A helical minibinder for an Actinidia rufa protein

A phenylalanine of the target lay between the first two helices of a 91-residue minibinder, at one end of a largely helical site. The target was an Actinidia rufa protein described as similar to SLOW GROWTH 1, and its sequence here may be a single domain. All structures were predicted, and the changes in binding were computed from them rather than measured.

Target sequence: MIRGFSKSPTPSESLSVYNYMVQFGVPVDHFTYPFVLTTCARLGEVRLGRRFHCEVVRNDFDSDLFVVNALMQFYGSCGCFRDACQVFDESPVRDVVT

Starting binder: SFKEIVKLIRKLLRMIIGVLESGEPGSREMVASLLRSVILFLKIAVKEDGEKAKDVIKEVQSFLNKLIPKFSGHEVNELRKAKNKVKKLAQ

Modelled complex:
């Protein structure tokens, strides 16, 4: 759905779509978090992105390599390089690449 | 700091090897995503210290050159695309 637009949505449109999904109980998937984290990076919304990081862990998406990579990209784009390193180091995906 | 950026790049390179060796469905999309992250952090490294970044760029170039002949299939196209992007960063 989110990627079905004829053109890329603006950051505020992206967050509105996410809020709509939550409001109507639409399940999140491994495309949801990369989408909203990219939006947070573009808006400079570091606190909101950290909240999504908590959601990733709470919903057990921290074993999904696409989601982990999106978190690394988000923190890297925000200049939070220590956090970016920690995401990988603490993630179950290390077991796949070790 | 610059050291942390280099650590991130090296972690990403190890992740790419793991995905390529796994042979799991969806490996092409995953390798493409990880390579985009490598390019992102290389660009940041260049902004932080362009002279030191030259060594990191060479390390990534060597990595890609070693992997491309070892693999066949759609994943190799992603490695070749990344090789071209990294070459532009070296200029």
């Amino acid at each position: 759905m989110i990627r079905g637009f004829s053109k890329s949505p603006t950051p505020s449109e992206s967050l509105s779509v996410y809020n709509y999904m939550v409001q109507f109980g639409v399940p999140v998937d491994h495309f949801t978090y990369p989408f909203v984290l990219t939006t947070c990076a573009r808006l400079g919304e570091v606190r909101l992105g950290r909240r999504f990081h908590c959601e990733v862990v709470r919903n057990d998406f921290d074993s999904d390599l696409f989601v982990v990579n999106a978190l690394m990209q988000f923190y890297g784009s925000c200049g939070c390089f220590r956090d970016a390193c920690q995401v990988f180091d603490e993630s179950p995906v290390r077991d796949v690449v070790t | 700091s610059f050291k942390e950026i280099v650590k991130l790049i090296r972690k990403l390179l190890r992740m790419i090897i793991g995905v390529l060796e796994s042979g799991e469905p969806g490996s092409r999309e995953m390798v493409a995503s990880l390579l985009r992250s490598v390019i992102l952090f290389l660009k940041i490294a260049v902004k932080e210290d362009g002279e030191k970044a030259k060594d990191v760029i060479k390390e990534v170039q060597s990595f890609l050159n070693k992997l491309i002949p070892k693999f066949s299939g759609h994943e190799v196209n992603e490695l070749r695309k990344a090789k071209n992007k990294v070459k532009k960063l070296a200029q």

That phenylalanine was F81. The binder's first helix also reached target M72, C85 and F88 and formed salt bridges with R82 and D89. Its second helix ran across target L65, F66, N69, Q73 and G76. Each step mutated the current lead, the best binder up to that point.

The first step, S33F/F41T/I44H, lowered predicted affinity. Binder S33 had hydrogen-bonded to target N69, whereas phenylalanine lay against F66, N69 and A70 without those bonds. Binder T41 gave up the old ring's contact with target G76, while H44 kept target F81 and added S77. Lost hydrogen bonds and lost packing were both plausible causes, and the starting design was kept.

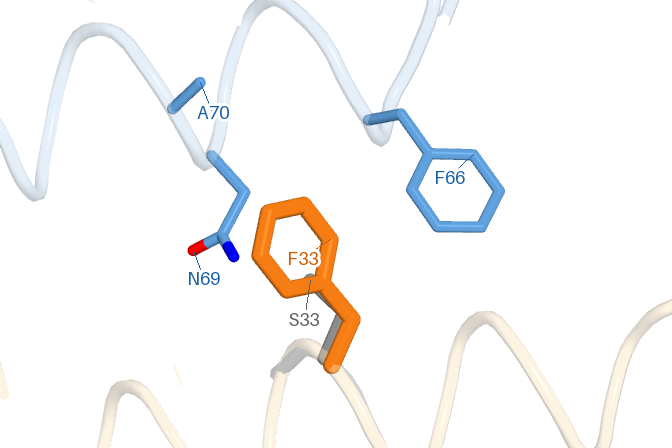
S33F is shown beside target F66, N69 and A70, with the old side chain gray, the new one orange and target residues blue. The close-ups each come from a single predicted structure, whose polar contacts are dashed; the description keeps to bonds found in a majority of the models.

With I5V, predicted binding was reduced. Both side chains touched target F81, so the contacts alone did not explain the loss. Valine is one carbon smaller and may have covered the ring less fully.

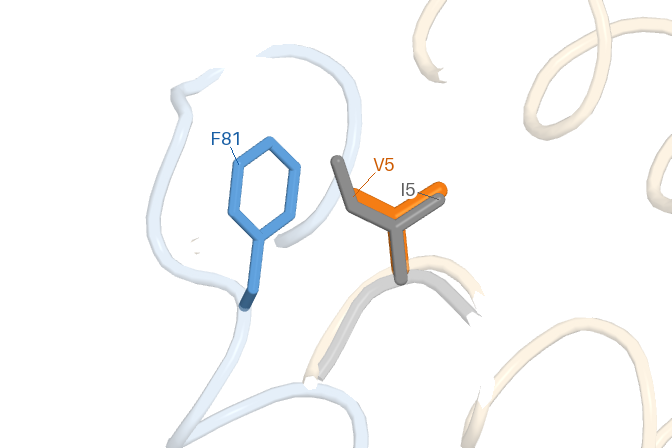
I5V is shown beside target F81.

M30L was predicted to be harmless but offered no gain, and it was not kept. Leucine met target L65 and F66 as methionine had, suggesting that either hydrophobic side chain suited this patch. Elsewhere, binder L8 lost contact with target F81, and binder S33 with target F66.

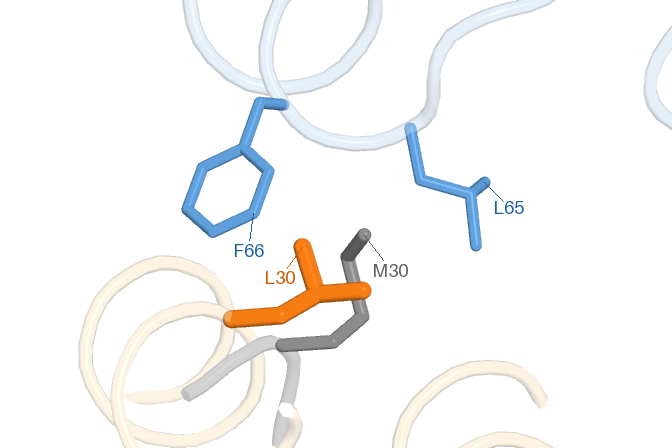
M30L is shown with target L65 and F66.

L40F/N65D came out ahead in the prediction and became the current lead. On the second helix, binder L40 had reached only target Q73, while phenylalanine extended over G76 and S77 too. Its neighbour F41 also gained target F81. Glycine and serine leave a shallow surface on a helix, which a broad ring could cover well. Binder position 65, on the third helix, made no lasting contact before or after, so L40F was the likelier contributor, although the mutations were not separated.

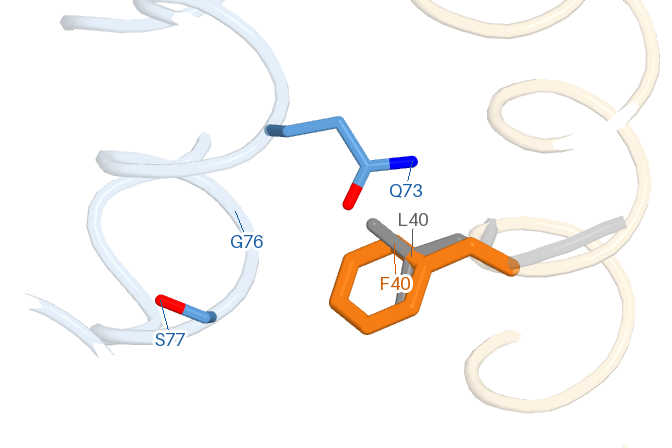
L40F is shown with target Q73, G76 and S77.

Predicted affinity decreased sharply with M30V/S37Y, and the variant could not be placed reliably on the target. In the current lead, S37 hydrogen-bonded to target N69 and Q73, and M30 covered target L65 and F66. Tyrosine may have been too large for the serine's place, or valine too short for the methionine's.

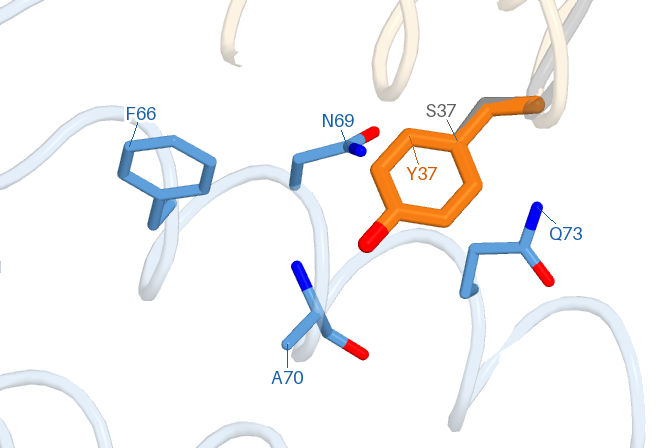
S37Y is laid onto the earlier design's pose near target F66, N69, A70 and Q73.

F40Q was predicted to be harmful. Glutamine only grazed target Q73 and lost the ring's contacts with G76 and S77. Because binder D65 was still present, this step supported a contribution from the aromatic ring itself, and F40 stayed.

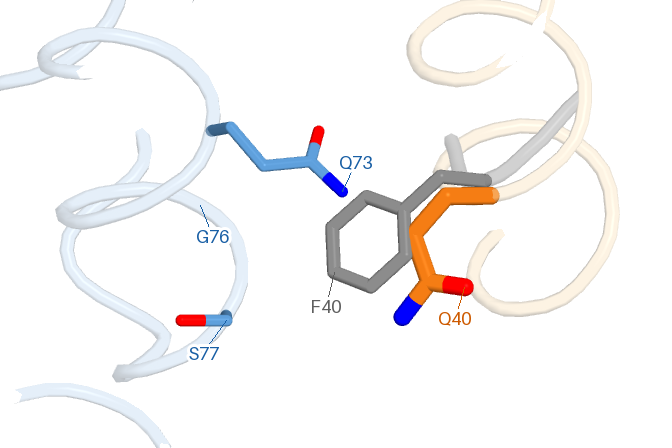
F40Q is shown with target Q73, G76 and S77.

For I5Y/L8E/L34A, predicted affinity was much lower, and no dependable binding arrangement emerged. Binder L8 had rested against target F81, A84 and C85, a mostly nonpolar patch where a carboxylate would probably be costly to bury. A bulkier residue 5 beside target F81, or a shorter residue 34 beside target N69, could also have contributed.

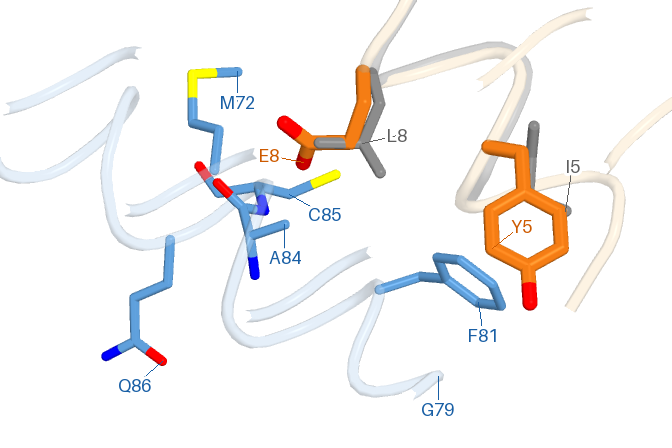
L8E and I5Y are laid onto the earlier design's pose near target M72, F81, A84 and C85.

K11Y greatly improved predicted binding and was carried forward. Lysine, on the first helix, had touched target C85 and F88 and formed a salt bridge with D89. Tyrosine kept these partners, now lying against D89 and hydrogen-bonding to it. A ring tipped with a hydroxyl appeared well matched to a nonpolar surface bordered by a carboxylate. Binder E4 also gained contact with target F81, and binder K7 with target C85.

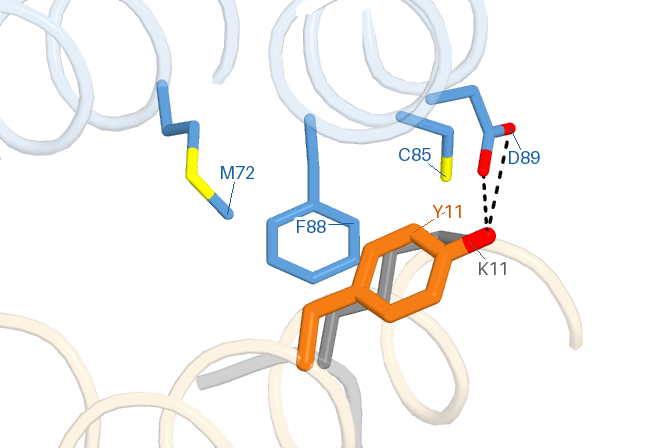
K11Y is shown with target M72, C85, F88 and D89.

Y11I/L12Q/E29Q came out far behind in the prediction. Binder I11 touched target M72 and F88 but lost C85 and D89. Binder Q12 traded leucine's contact with target M72 for a hydrogen bond to N69, while the backbone hydrogen bond between binder S33 and that asparagine disappeared. Position 29 stayed at the fringe. The new polar contact apparently did not repay the combined losses.

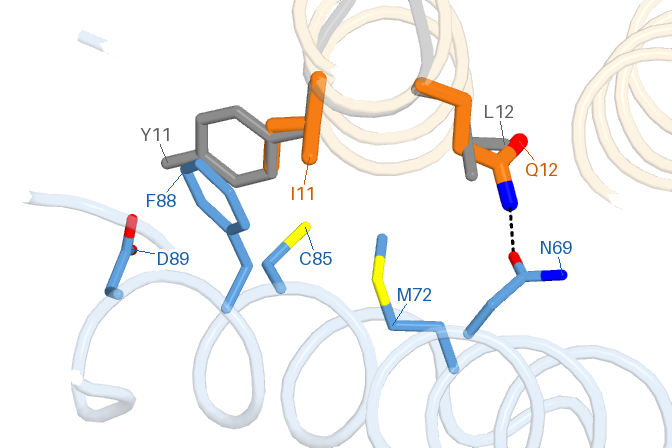
Y11I and L12Q are shown with target N69, M72, C85, F88 and D89.

Predicted binding was greatly reduced by I5T/F41V, which left the binder's placement uncertain. Binder I5 and F41 had approached target F81 from different helices, and F41 had also covered target G76. Smaller side chains at both positions probably stripped away much of the hydrophobic surface around the target's ring.

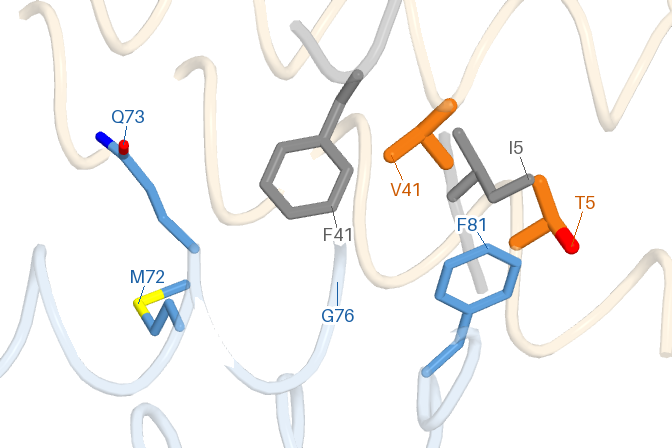
F41V and I5T are shown with target M72, Q73, G76 and F81.

E4K/L8A was predicted to be very harmful and gave no trustworthy model of the complex. Lysine put a positive charge where glutamate had paired with target R82, and alanine removed most of the side chain that had met target F81, A84 and C85. Repulsion, a cavity or both could have been responsible.

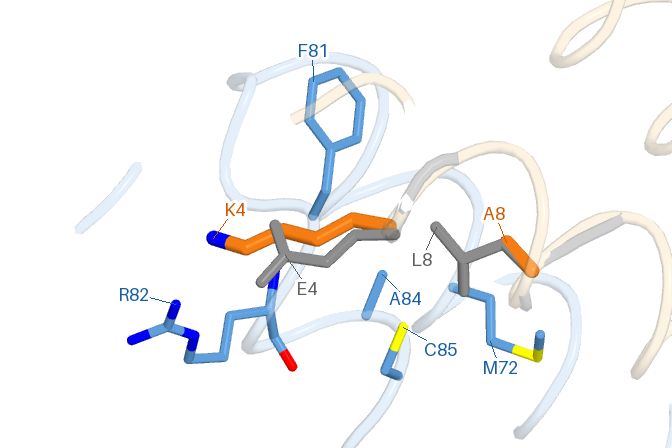
E4K and L8A are laid onto the earlier design's pose near target F81, R82, A84 and C85.

After E4D, predicted binding was essentially unchanged, and the current lead stood. The shorter aspartate still touched target F81 but no longer reached R82. That salt bridge therefore seemed to add little, as is common for ion pairs exposed to water.

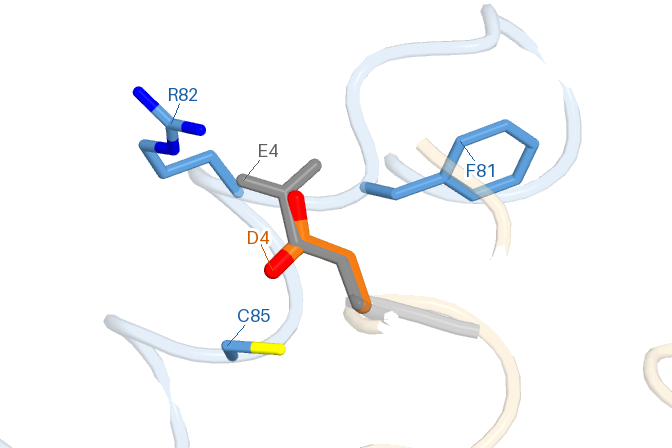
E4D is shown with target F81, R82 and C85.

E29L came out level in the prediction and was not adopted. Both glutamate and leucine merely brushed target F66, so the added hydrophobic surface probably had little to cover.

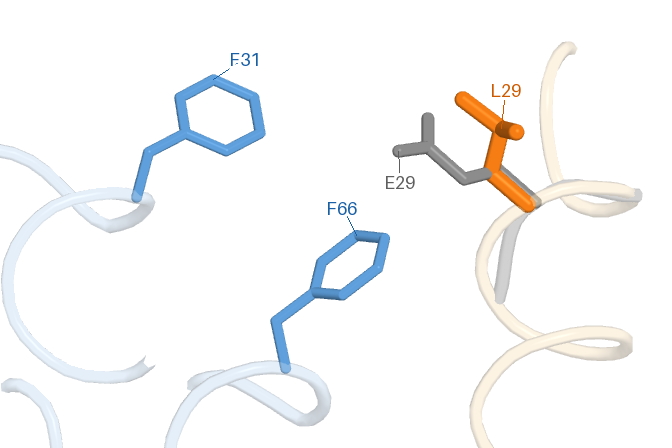
E29L is shown with target F31 and F66.

With Y11L/M30A, predicted affinity decreased steeply, and the binder's position could not be established. The mutations removed the tyrosine bonded to target D89 and shortened the side chain over target L65 and F66. This step alone could not divide the loss between them.

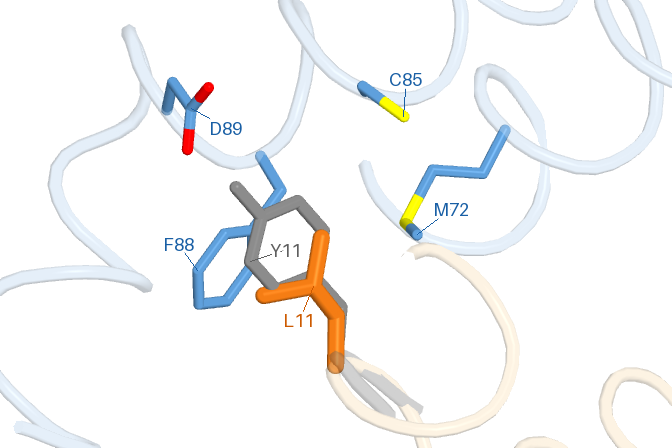
Y11L, from the double mutant, is shown with target M72, C85, F88 and D89.

Y11L by itself made predicted affinity much lower. Leucine retained target F88 but lost C85 and D89, and binder R14 lost its contact with F88. New contacts from binder M15 to target V97 and from binder S33 to target F66 did not compensate. Hydrophobicity alone thus seemed insufficient at position 11, where tyrosine also offered reach, a flat ring and a hydrogen bond.

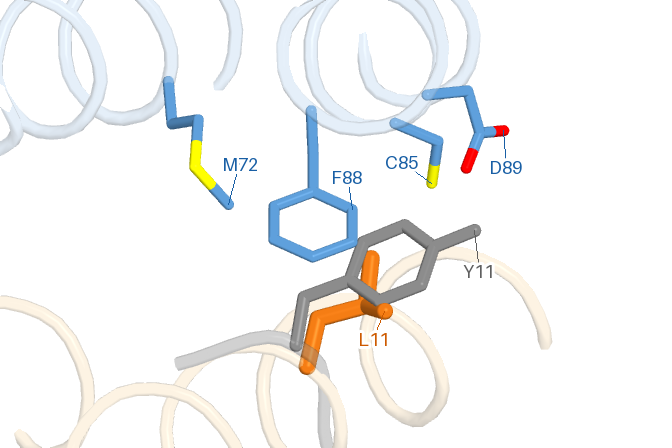
The single mutation Y11L is shown with target M72, C85, F88 and D89.

E4L/V19I/F40Y left predicted binding about the same and was set aside. Binder L4 touched target F81 and R82 without a salt bridge, and binder I19 made fuller contact with target L65 than valine had. Binder Y40 kept target Q73 and S77 but lost G76. Each mutation may have been tolerated, or gains and losses may have cancelled.

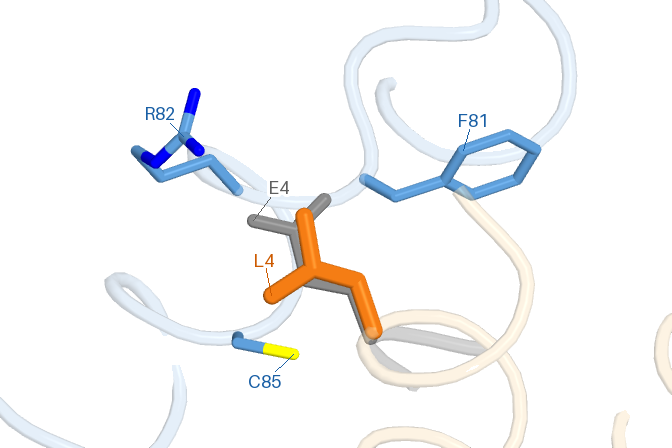
E4L is shown with target F81, R82 and C85.

E29K/F41L fell far behind in the prediction, with no reliable placement on the target. Binder position 29 was peripheral and had accepted leucine, so losing the F41 ring from target G76 and F81 was the likelier cause. An effect of the charge reversal could not be excluded.

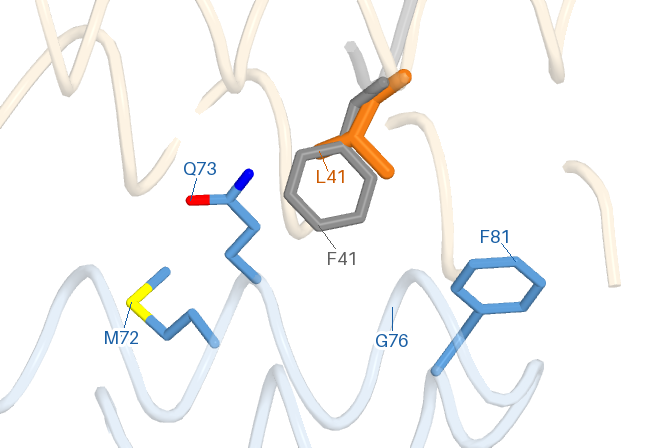
F41L is shown with target M72, Q73, G76 and F81.

Predicted affinity increased with E4D/V19A/M30L, which became the current lead. Binder D4 touched target F81 and C85 while giving up R82. Binder A19 only skimmed target L65, and binder L30 retained target L65 and F66. The binder's unchanged M15 gained target N69 and M72, hinting at a closer fit. E4D and M30L had each been neutral alone, the latter in an earlier lead, so the gain may have come from V19A or from the combination.

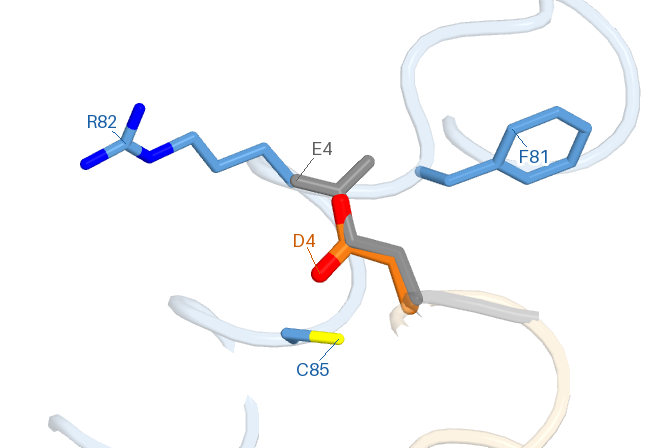
E4D, from the triple mutant, is shown with target F81, R82 and C85.

That design was the best overall. It carried E4D/K11Y/V19A/M30L/L40F/N65D, and its predicted affinity was much higher than that of the starting binder, with a confidently modelled interface.

Final binder: SFKDIVKLIRYLLRMIIGALESGEPGSRELVASLLRSVIFFLKIAVKEDGEKAKDVIKEVQSFLDKLIPKFSGHEVNELRKAKNKVKKLAQ

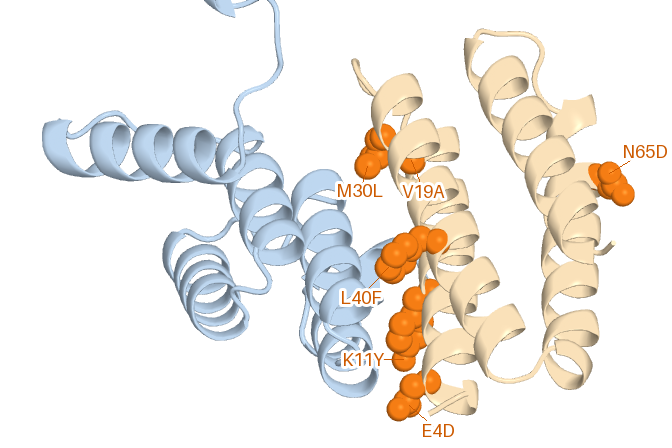
The final complex is shown with the target pale blue, the binder pale orange and the side chains that differ from the start as orange spheres.

Against this target, the predictions favored two helices presenting large nonpolar side chains alongside well-placed hydrogen bonds. The clearest preference was for tyrosine at binder position 11, spanning target C85, F88 and D89. They also favored an aromatic ring at binder position 40, over target Q73 and S77, and keeping binder I5, L8, F41 and I44 around target F81, although only I5 of that group was tested alone. Binder L12 and M15 covered target M72, methionine or leucine at position 30 suited target L65 and F66, and small polar serines at 33 and 37 supplied the hydrogen bonds to target N69 and Q73.

The predictions disfavored leucine at binder position 11, valine at 5 and glutamine at 40. They also went against combinations that put bulky rings in place of the serines, charged or shortened L8, or removed the F41 ring. Positions 4 and 29 were more permissive, though lysine at either appeared only in variants with much lower predicted affinity. Neither of the starting salt bridges was needed in the best predicted interface.